# Editing a minibinder against a Yersinia DUF2732 protein

The target is a DUF2732 domain-containing protein from Yersinia.

Target sequence: MRNNRTELNIAYSDRLNNMRMDERKNQAIITSVHLENLANVIVARSLNVKEAVQLLREESEKIQNQSHECANNGY

Starting binder sequence: SKALKKQIKAKKKEGKEAIANAEASLKDIGKEMKAKGEEPPSPSSPAKYVSVVVGALYVLMQVMFEIKQLKDLIAALN

This is the structural model for those sequences.
Amino acid sequence: MRNNRTELNIAYSDRLNNMRMDERKNQAIITSVHLENLANVIVARSLNVKEAVQLLREESEKIQNQSHECANNGY
Amino acid sequence: SKALKKQIKAKKKEGKEAIANAEASLKDIGKEMKAKGEEPPSPSSPAKYVSVVVGALYVLMQVMFEIKQLKDLIAALN
């Protein structure tokens, strides 16, 4: 077995790990922007308890429907 | 692959429980505010809601991200 092939596999593994770390950073950014927007809605609109519960339900359904929609496209 | 699909189902339950617990907490906060005569809307009231709503949705988004990771593993194995 060649030592050079082992070194190339390590570099390939590092590239895959960097891509996964980039995706996790993008997800964290999207998550914090979305949460910041929701916090602004609650404060700026002075939502009452019923409105806050409705907002929570609506946002949770959107998040779950995105997962369901991906499964449907999986054919 | 069976184990990964079972983990996905357990994660979905975890997300639904986080939402249900947040709804109960919001209702408890609302009852306390009504008893004190601090009925919304009021400038000080939304701060108590924000941490509960944001915290629950943060948990749900983390759960859904983990489900996506598990689904990607299943696709890579096929």

All structures and binding outcomes here are computed predictions, not experimental measurements.

## Y49→I

The starting design is the first template, the sequence that is edited and used for comparison. Its Y49, in helix 2, touches target I42, L47, N48, V49 and A52, and this mutant replaces it with isoleucine.

The modelled interface improves, and the mutant becomes the template. Of those target partners, I49 keeps only I42, so the contacts alone do not explain the gain. A compact aliphatic side chain may let the helices settle together more easily than a bulky phenol ring does.

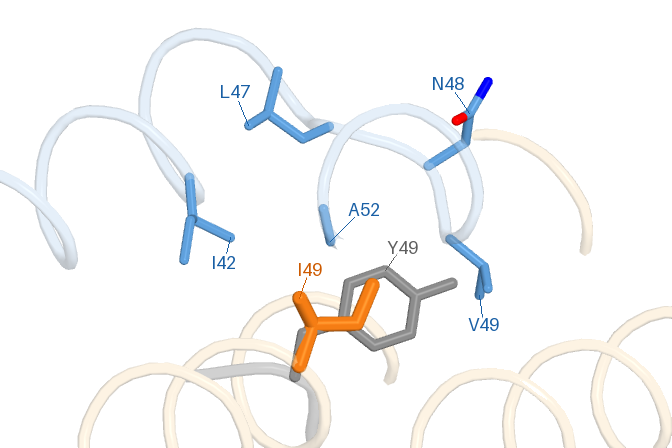
Y49→I, with the old side chain in gray, the new one in orange, and target I42, L47, N48, V49 and A52 in blue. The close-ups each come from a single predicted structure, whose polar contacts are dashed; the description keeps to bonds found in a majority of the models.

## G30→A

Binder G30, in helix 1, just grazes target V49. Alanine adds a methyl group there.

The prediction is essentially unchanged, so the template keeps glycine. A30 does rest against target V49, and alanine generally suits a helix better than glycine, but these benefits are apparently too small to matter.

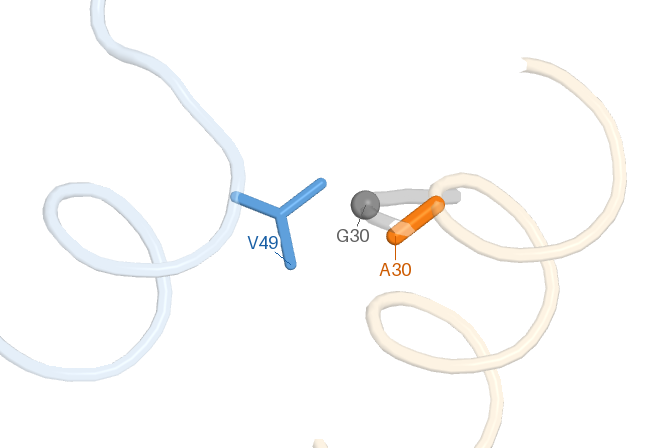
G30→A beside target V49.

## E23→Y

In helix 1, binder E23 lies against target R57 and forms a salt bridge with it. The edit exchanges its charge for an aromatic ring.

This mutant comes out level with the template and is set aside. Y23 contacts target V53 and L56, while the salt bridge disappears and binder I19 loses its contact with target L56. The new packing probably just offsets what is given up.

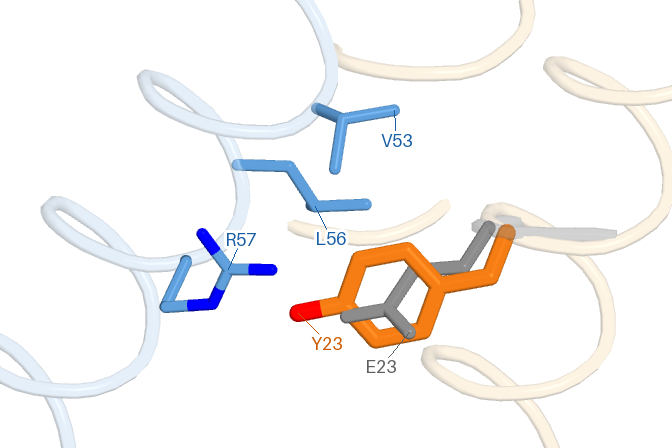
E23→Y with target V53, L56 and R57.

## E39→K

Binder E39 sits in the loop between the helices, without a consistent partner on the target. Lysine reverses its charge.

There is no clear predicted gain or loss, and the template stays. K39 finds no partner either, which likely explains the indifference. Elsewhere, binder D72 comes near the like-charged target E23, with no evident net cost.

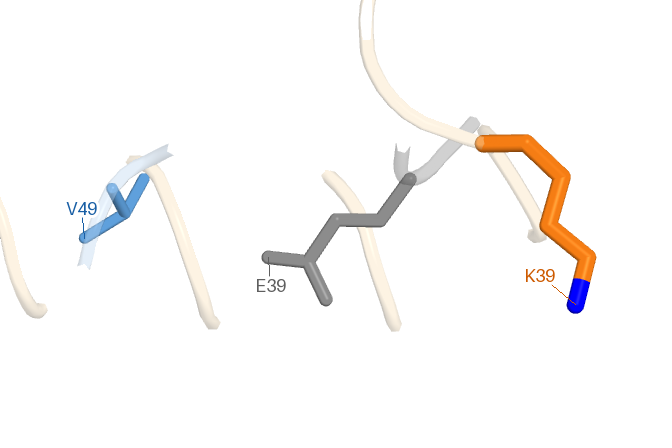
E39→K, shown with target V49.

## V54→W

V54, in the binder's helix 2, meets target L35. This edit puts the much larger tryptophan in its place.

The mutant is expected to be a weaker binder, so valine stays. W54 still touches target L35, and binder L57 now reaches it too, but binder M61 loses that contact and binder L60 loses target Q64. The indole ring seems to disturb the fit farther along the helix.

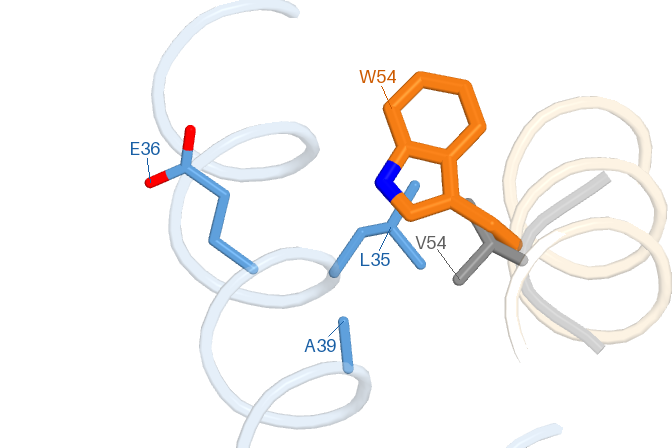
V54→W with target L35, E36 and A39.

## M61→E + Q69→E

Two helix 2 residues become glutamate. Binder M61 lies against target T31, H34, L35 and I63, while binder Q69 hydrogen-bonds to target R24.

The pair comes out ahead in the prediction, and both edits join the template. E61 hydrogen-bonds to target T31 and H34 while staying in contact with T31 and I63, and E69 forms a salt bridge with target R24. Carboxylates plausibly suit this more polar stretch of the target, which offers hydrogen-bond donors and a positive charge. This mutant cannot show how the credit divides between the edits.

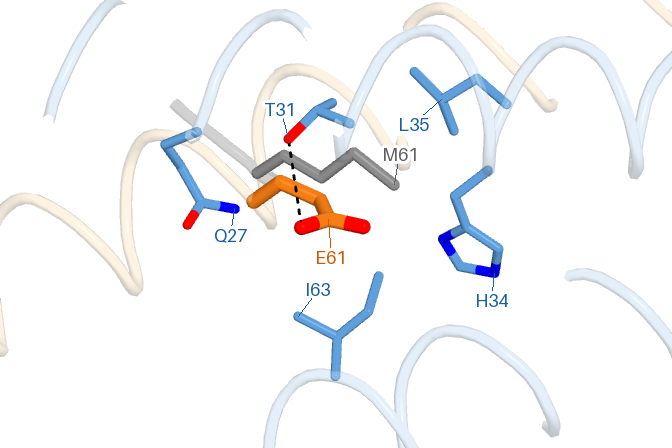
M61→E among target Q27, T31, H34, L35 and I63.

## P46→L

Near the start of helix 2, binder P46 makes only glancing contact with target I42 and V43 in the current template. It is changed to leucine.

The result is a predicted gain, and L46 is carried forward. The leucine sits against target S46, and binder I29 now reaches target V49, although binder E61 loses its hydrogen bond to target H34. Replacing a rigid ring with a longer nonpolar side chain may seat this end of the binder more snugly.

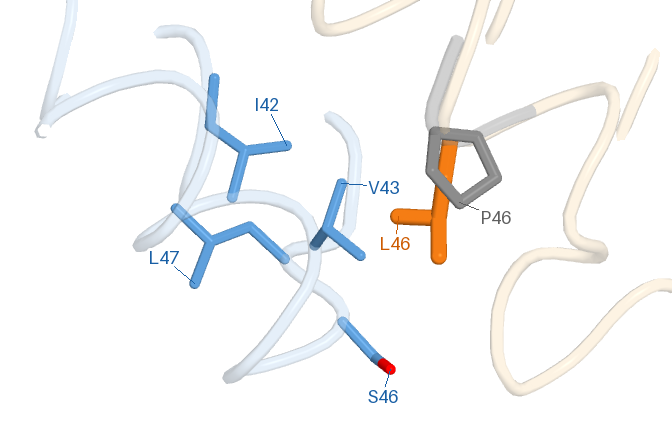
P46→L with target I42, V43, S46 and L47.

## A24→K

Binder A24, in helix 1, has no lasting contact with the target. The edit introduces a long, positively charged lysine.

The modelled interface is about as good as before, and the edit is dropped. K24 also stays clear of the target, presumably facing solvent, where a charge is easily accommodated.

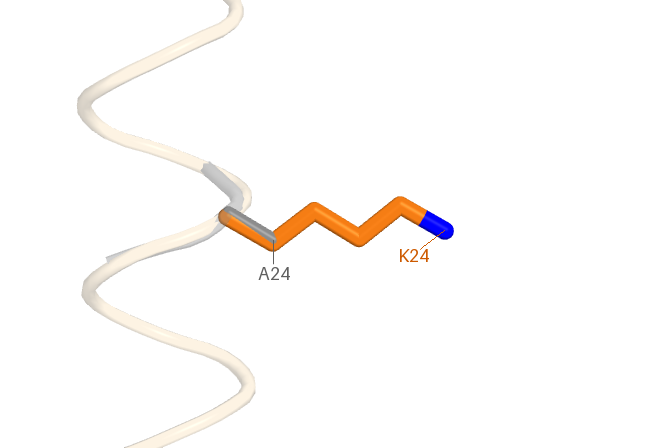
A24→K, with no target residue near enough to draw.

## A22→L

Binder A22, also in helix 1, lightly brushes target L56. Leucine puts a larger, branched hydrophobic group there.

The predicted loss is large, and the template keeps alanine. The mutant cannot be placed reliably on the target, so there are no new contacts to interpret. One possibility is that the space fits little more than a methyl group, and extra bulk disrupts either the interface or the binder's own fold.

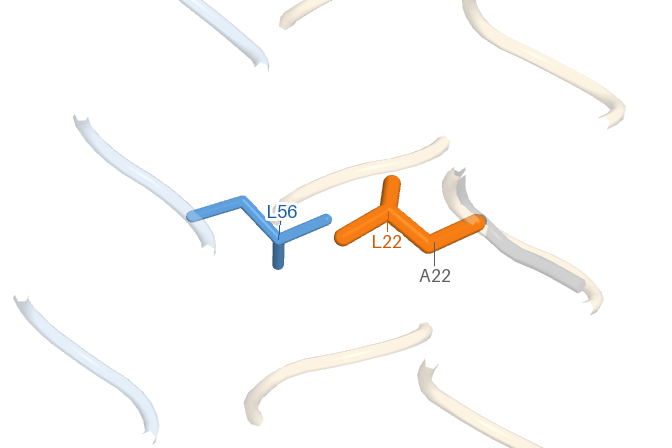
A22→L near target L56, with the mutant overlaid on the template's pose.

## L26→N + F65→W

Binder L26, in helix 1, rests on target A52 and V53, and binder F65, in helix 2, lies along target E23, R24 and Q27. This mutant makes the first polar and enlarges the second.

It falls far behind in the prediction, and neither edit is kept. No trustworthy bound arrangement emerges. Asparagine may be costly to bury against a nonpolar patch, tryptophan may crowd its neighbours, or both may contribute.

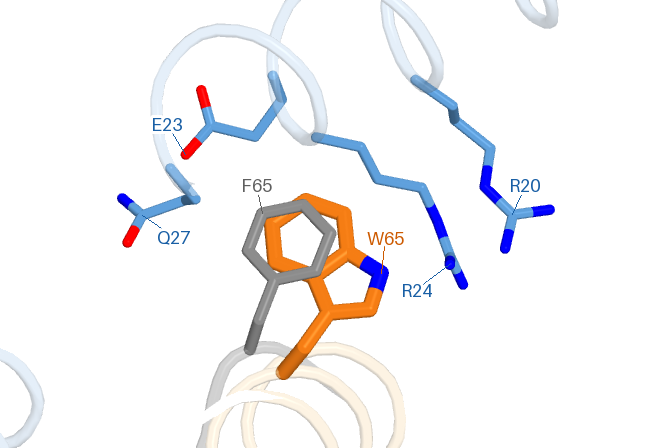
F65→W with target R20, E23, R24 and Q27.

## K71→E

Late in helix 2, binder K71 does not engage the target consistently. Glutamate switches its charge from positive to negative.

The mutant is neither superior nor inferior by the score, so lysine remains. E71 is just as unengaged, suggesting that charge at this position matters little to the interface.

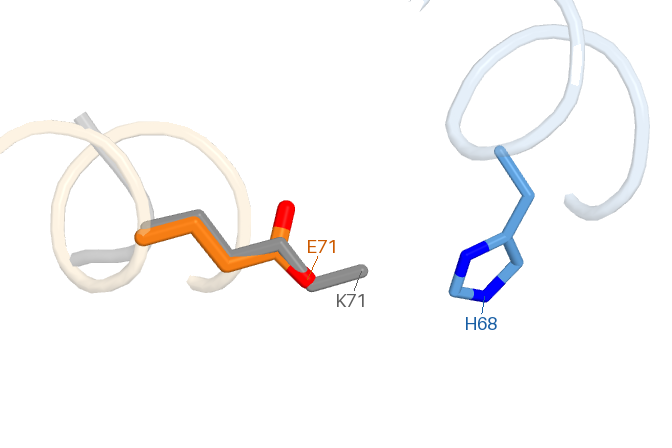
K71→E, shown with target H68.

## S25→A

Binder S25 is a helix 1 residue with no regular target partner. Changing it to alanine removes its hydroxyl group.

The prediction hardly moves, and the template is retained. A25 makes no lasting contact either, and any extra helix stability seems to do little for the complex.

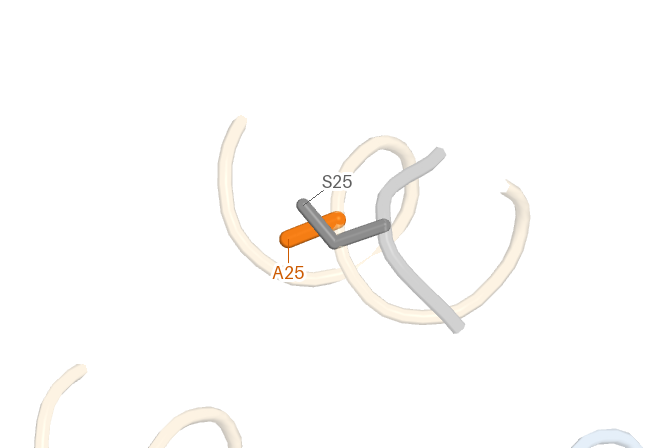
S25→A, with no target residue within drawing range.

## E69→P

Binder E69 forms the salt bridge with target R24. Proline removes the charge and restricts the backbone of helix 2.

The mutant roughly ties with the template in the prediction, so E69 stays. P69 does not hold on to the target, which suggests that the salt bridge is dispensable here. That hints that M61→E mattered more in the earlier pair, though it is no direct test, since proline is not the original glutamine and the template has since changed.

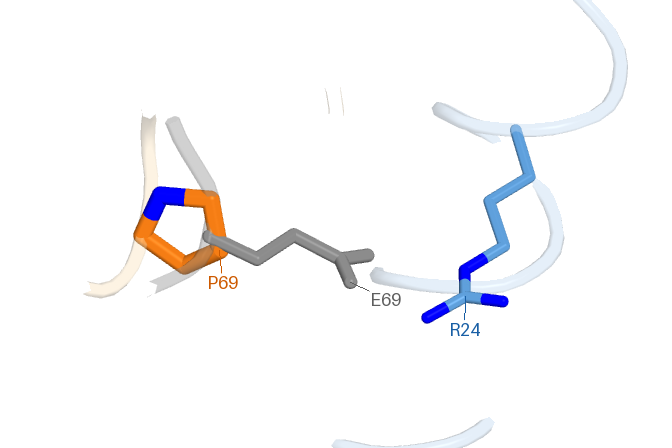
E69→P with target R24.

## L57→A

In the middle of helix 2, binder L57 contacts target L56, E59, S60 and I63. Alanine trims it to a methyl group.

The modelled interface holds about steady, and the template keeps leucine. A57 only skims target L35, L38 and I63. Meanwhile, binder E61 regains its hydrogen bond to target H34, and binder E23 loses its packing against target R57. Small readjustments may compensate for the missing bulk, but the contacts do not fully explain the tolerance.

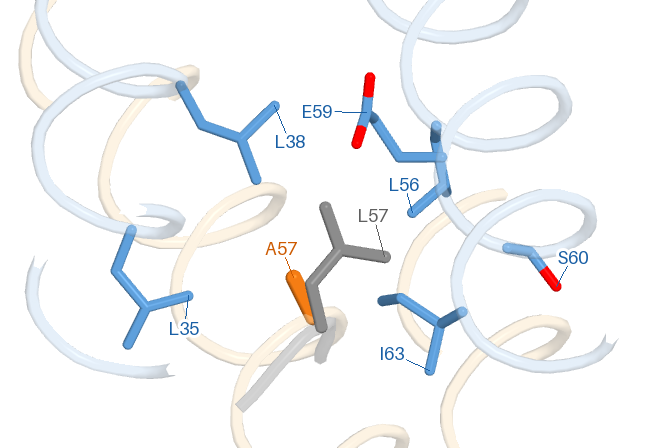
L57→A among target L35, L38, L56, E59, S60 and I63.

## A22→M

Binder A22, with its faint contact to target L56, now becomes methionine, which is unbranched and more flexible than leucine.

This mutant is far inferior by the score and is discarded. As with leucine, its position on the target is too uncertain to give contacts. Similar results from two differently shaped hydrophobic side chains point to size as the likely problem.

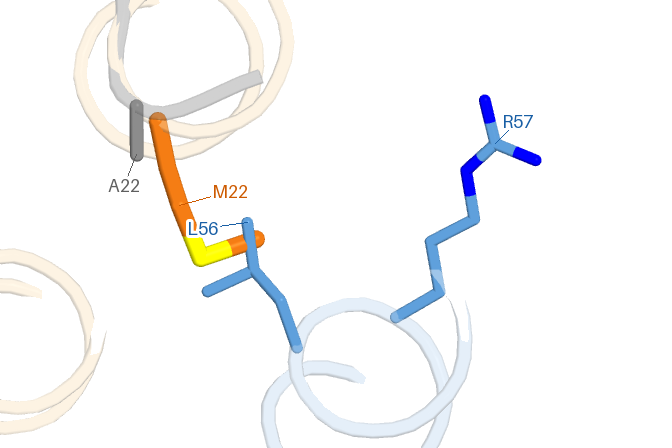
A22→M near target L56 and R57, with the mutant overlaid on the template's pose.

## F65→T

The ring of binder F65 lies against target E23, R24 and Q27. Threonine replaces it with a small polar side chain.

Predicted binding is about the same, and phenylalanine stays. T65 has no persistent target contact, so the ring appears to contribute little. This casts some suspicion on L26→N in the earlier double mutant, although tolerating a smaller residue at position 65 does not mean tolerating tryptophan.

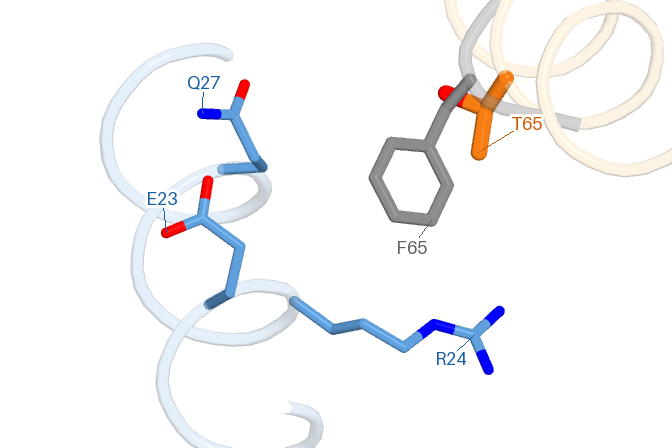
F65→T with target E23, R24 and Q27.

## Y58→M

Binder Y58, in helix 2, leans on target L35. The edit swaps its aromatic ring for methionine's flexible chain.

The mutant comes out neither ahead nor behind in the prediction and is not adopted. M58 also contacts target L35, so either side chain probably supplies enough nonpolar surface.

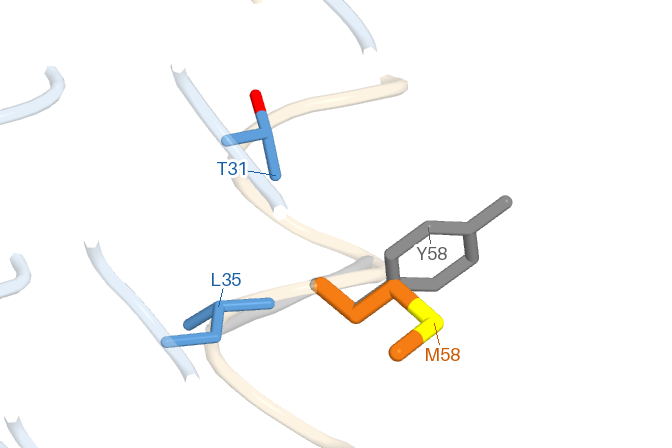
Y58→M with target T31 and L35.

## The final design: P46→L + Y49→I + M61→E + Q69→E

The best design is the template that carries these four edits. It comes out far ahead of the starting binder in the prediction, and its interface is modelled with confidence.

Final binder sequence: SKALKKQIKAKKKEGKEAIANAEASLKDIGKEMKAKGEEPPSPSSLAKIVSVVVGALYVLEQVMFEIKELKDLIAALN

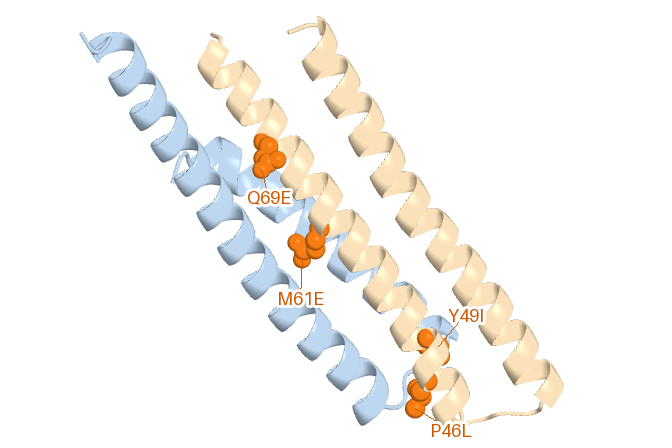
The final complex, with the target in pale blue, the binder in pale orange, and the side chains from P46→L, Y49→I, M61→E and Q69→E as orange spheres.

## What this target wants from a binder

The predictions favor a largely hydrophobic face built from both binder helices. In helix 1, I19, L26 and I29 cover target V49, A52, V53, L56 and S60. In helix 2, V50, V53, V54 and Y58 cover target L35, A39 and I42, while binder L57, L60 and M64 gather around target I63. Near the target's loop, the predictions prefer leucine to proline at binder position 46 and isoleucine to tyrosine at 49, even though I49 has no persistent target contact in the final model.

Toward the polar end, they favor glutamates at binder positions 61 and 69, introduced together and facing target T31 and R24 respectively. However, the hydrogen bonds of E61 vary between models, and the E69 salt bridge can go with little predicted effect. Binder positions 23, 57, 58 and 65 also each tolerate a substitution, so a visible contact is not necessarily an essential one.

The predictions argue against added bulk at binder A22, where leucine and methionine both bring large losses, and against tryptophan at V54. Keeping binder L26 nonpolar and avoiding tryptophan at 65 is prudent, although those edits are tested only together. Changes at binder positions 24, 25, 39 and 71, which do not engage the target, offer no predicted benefit.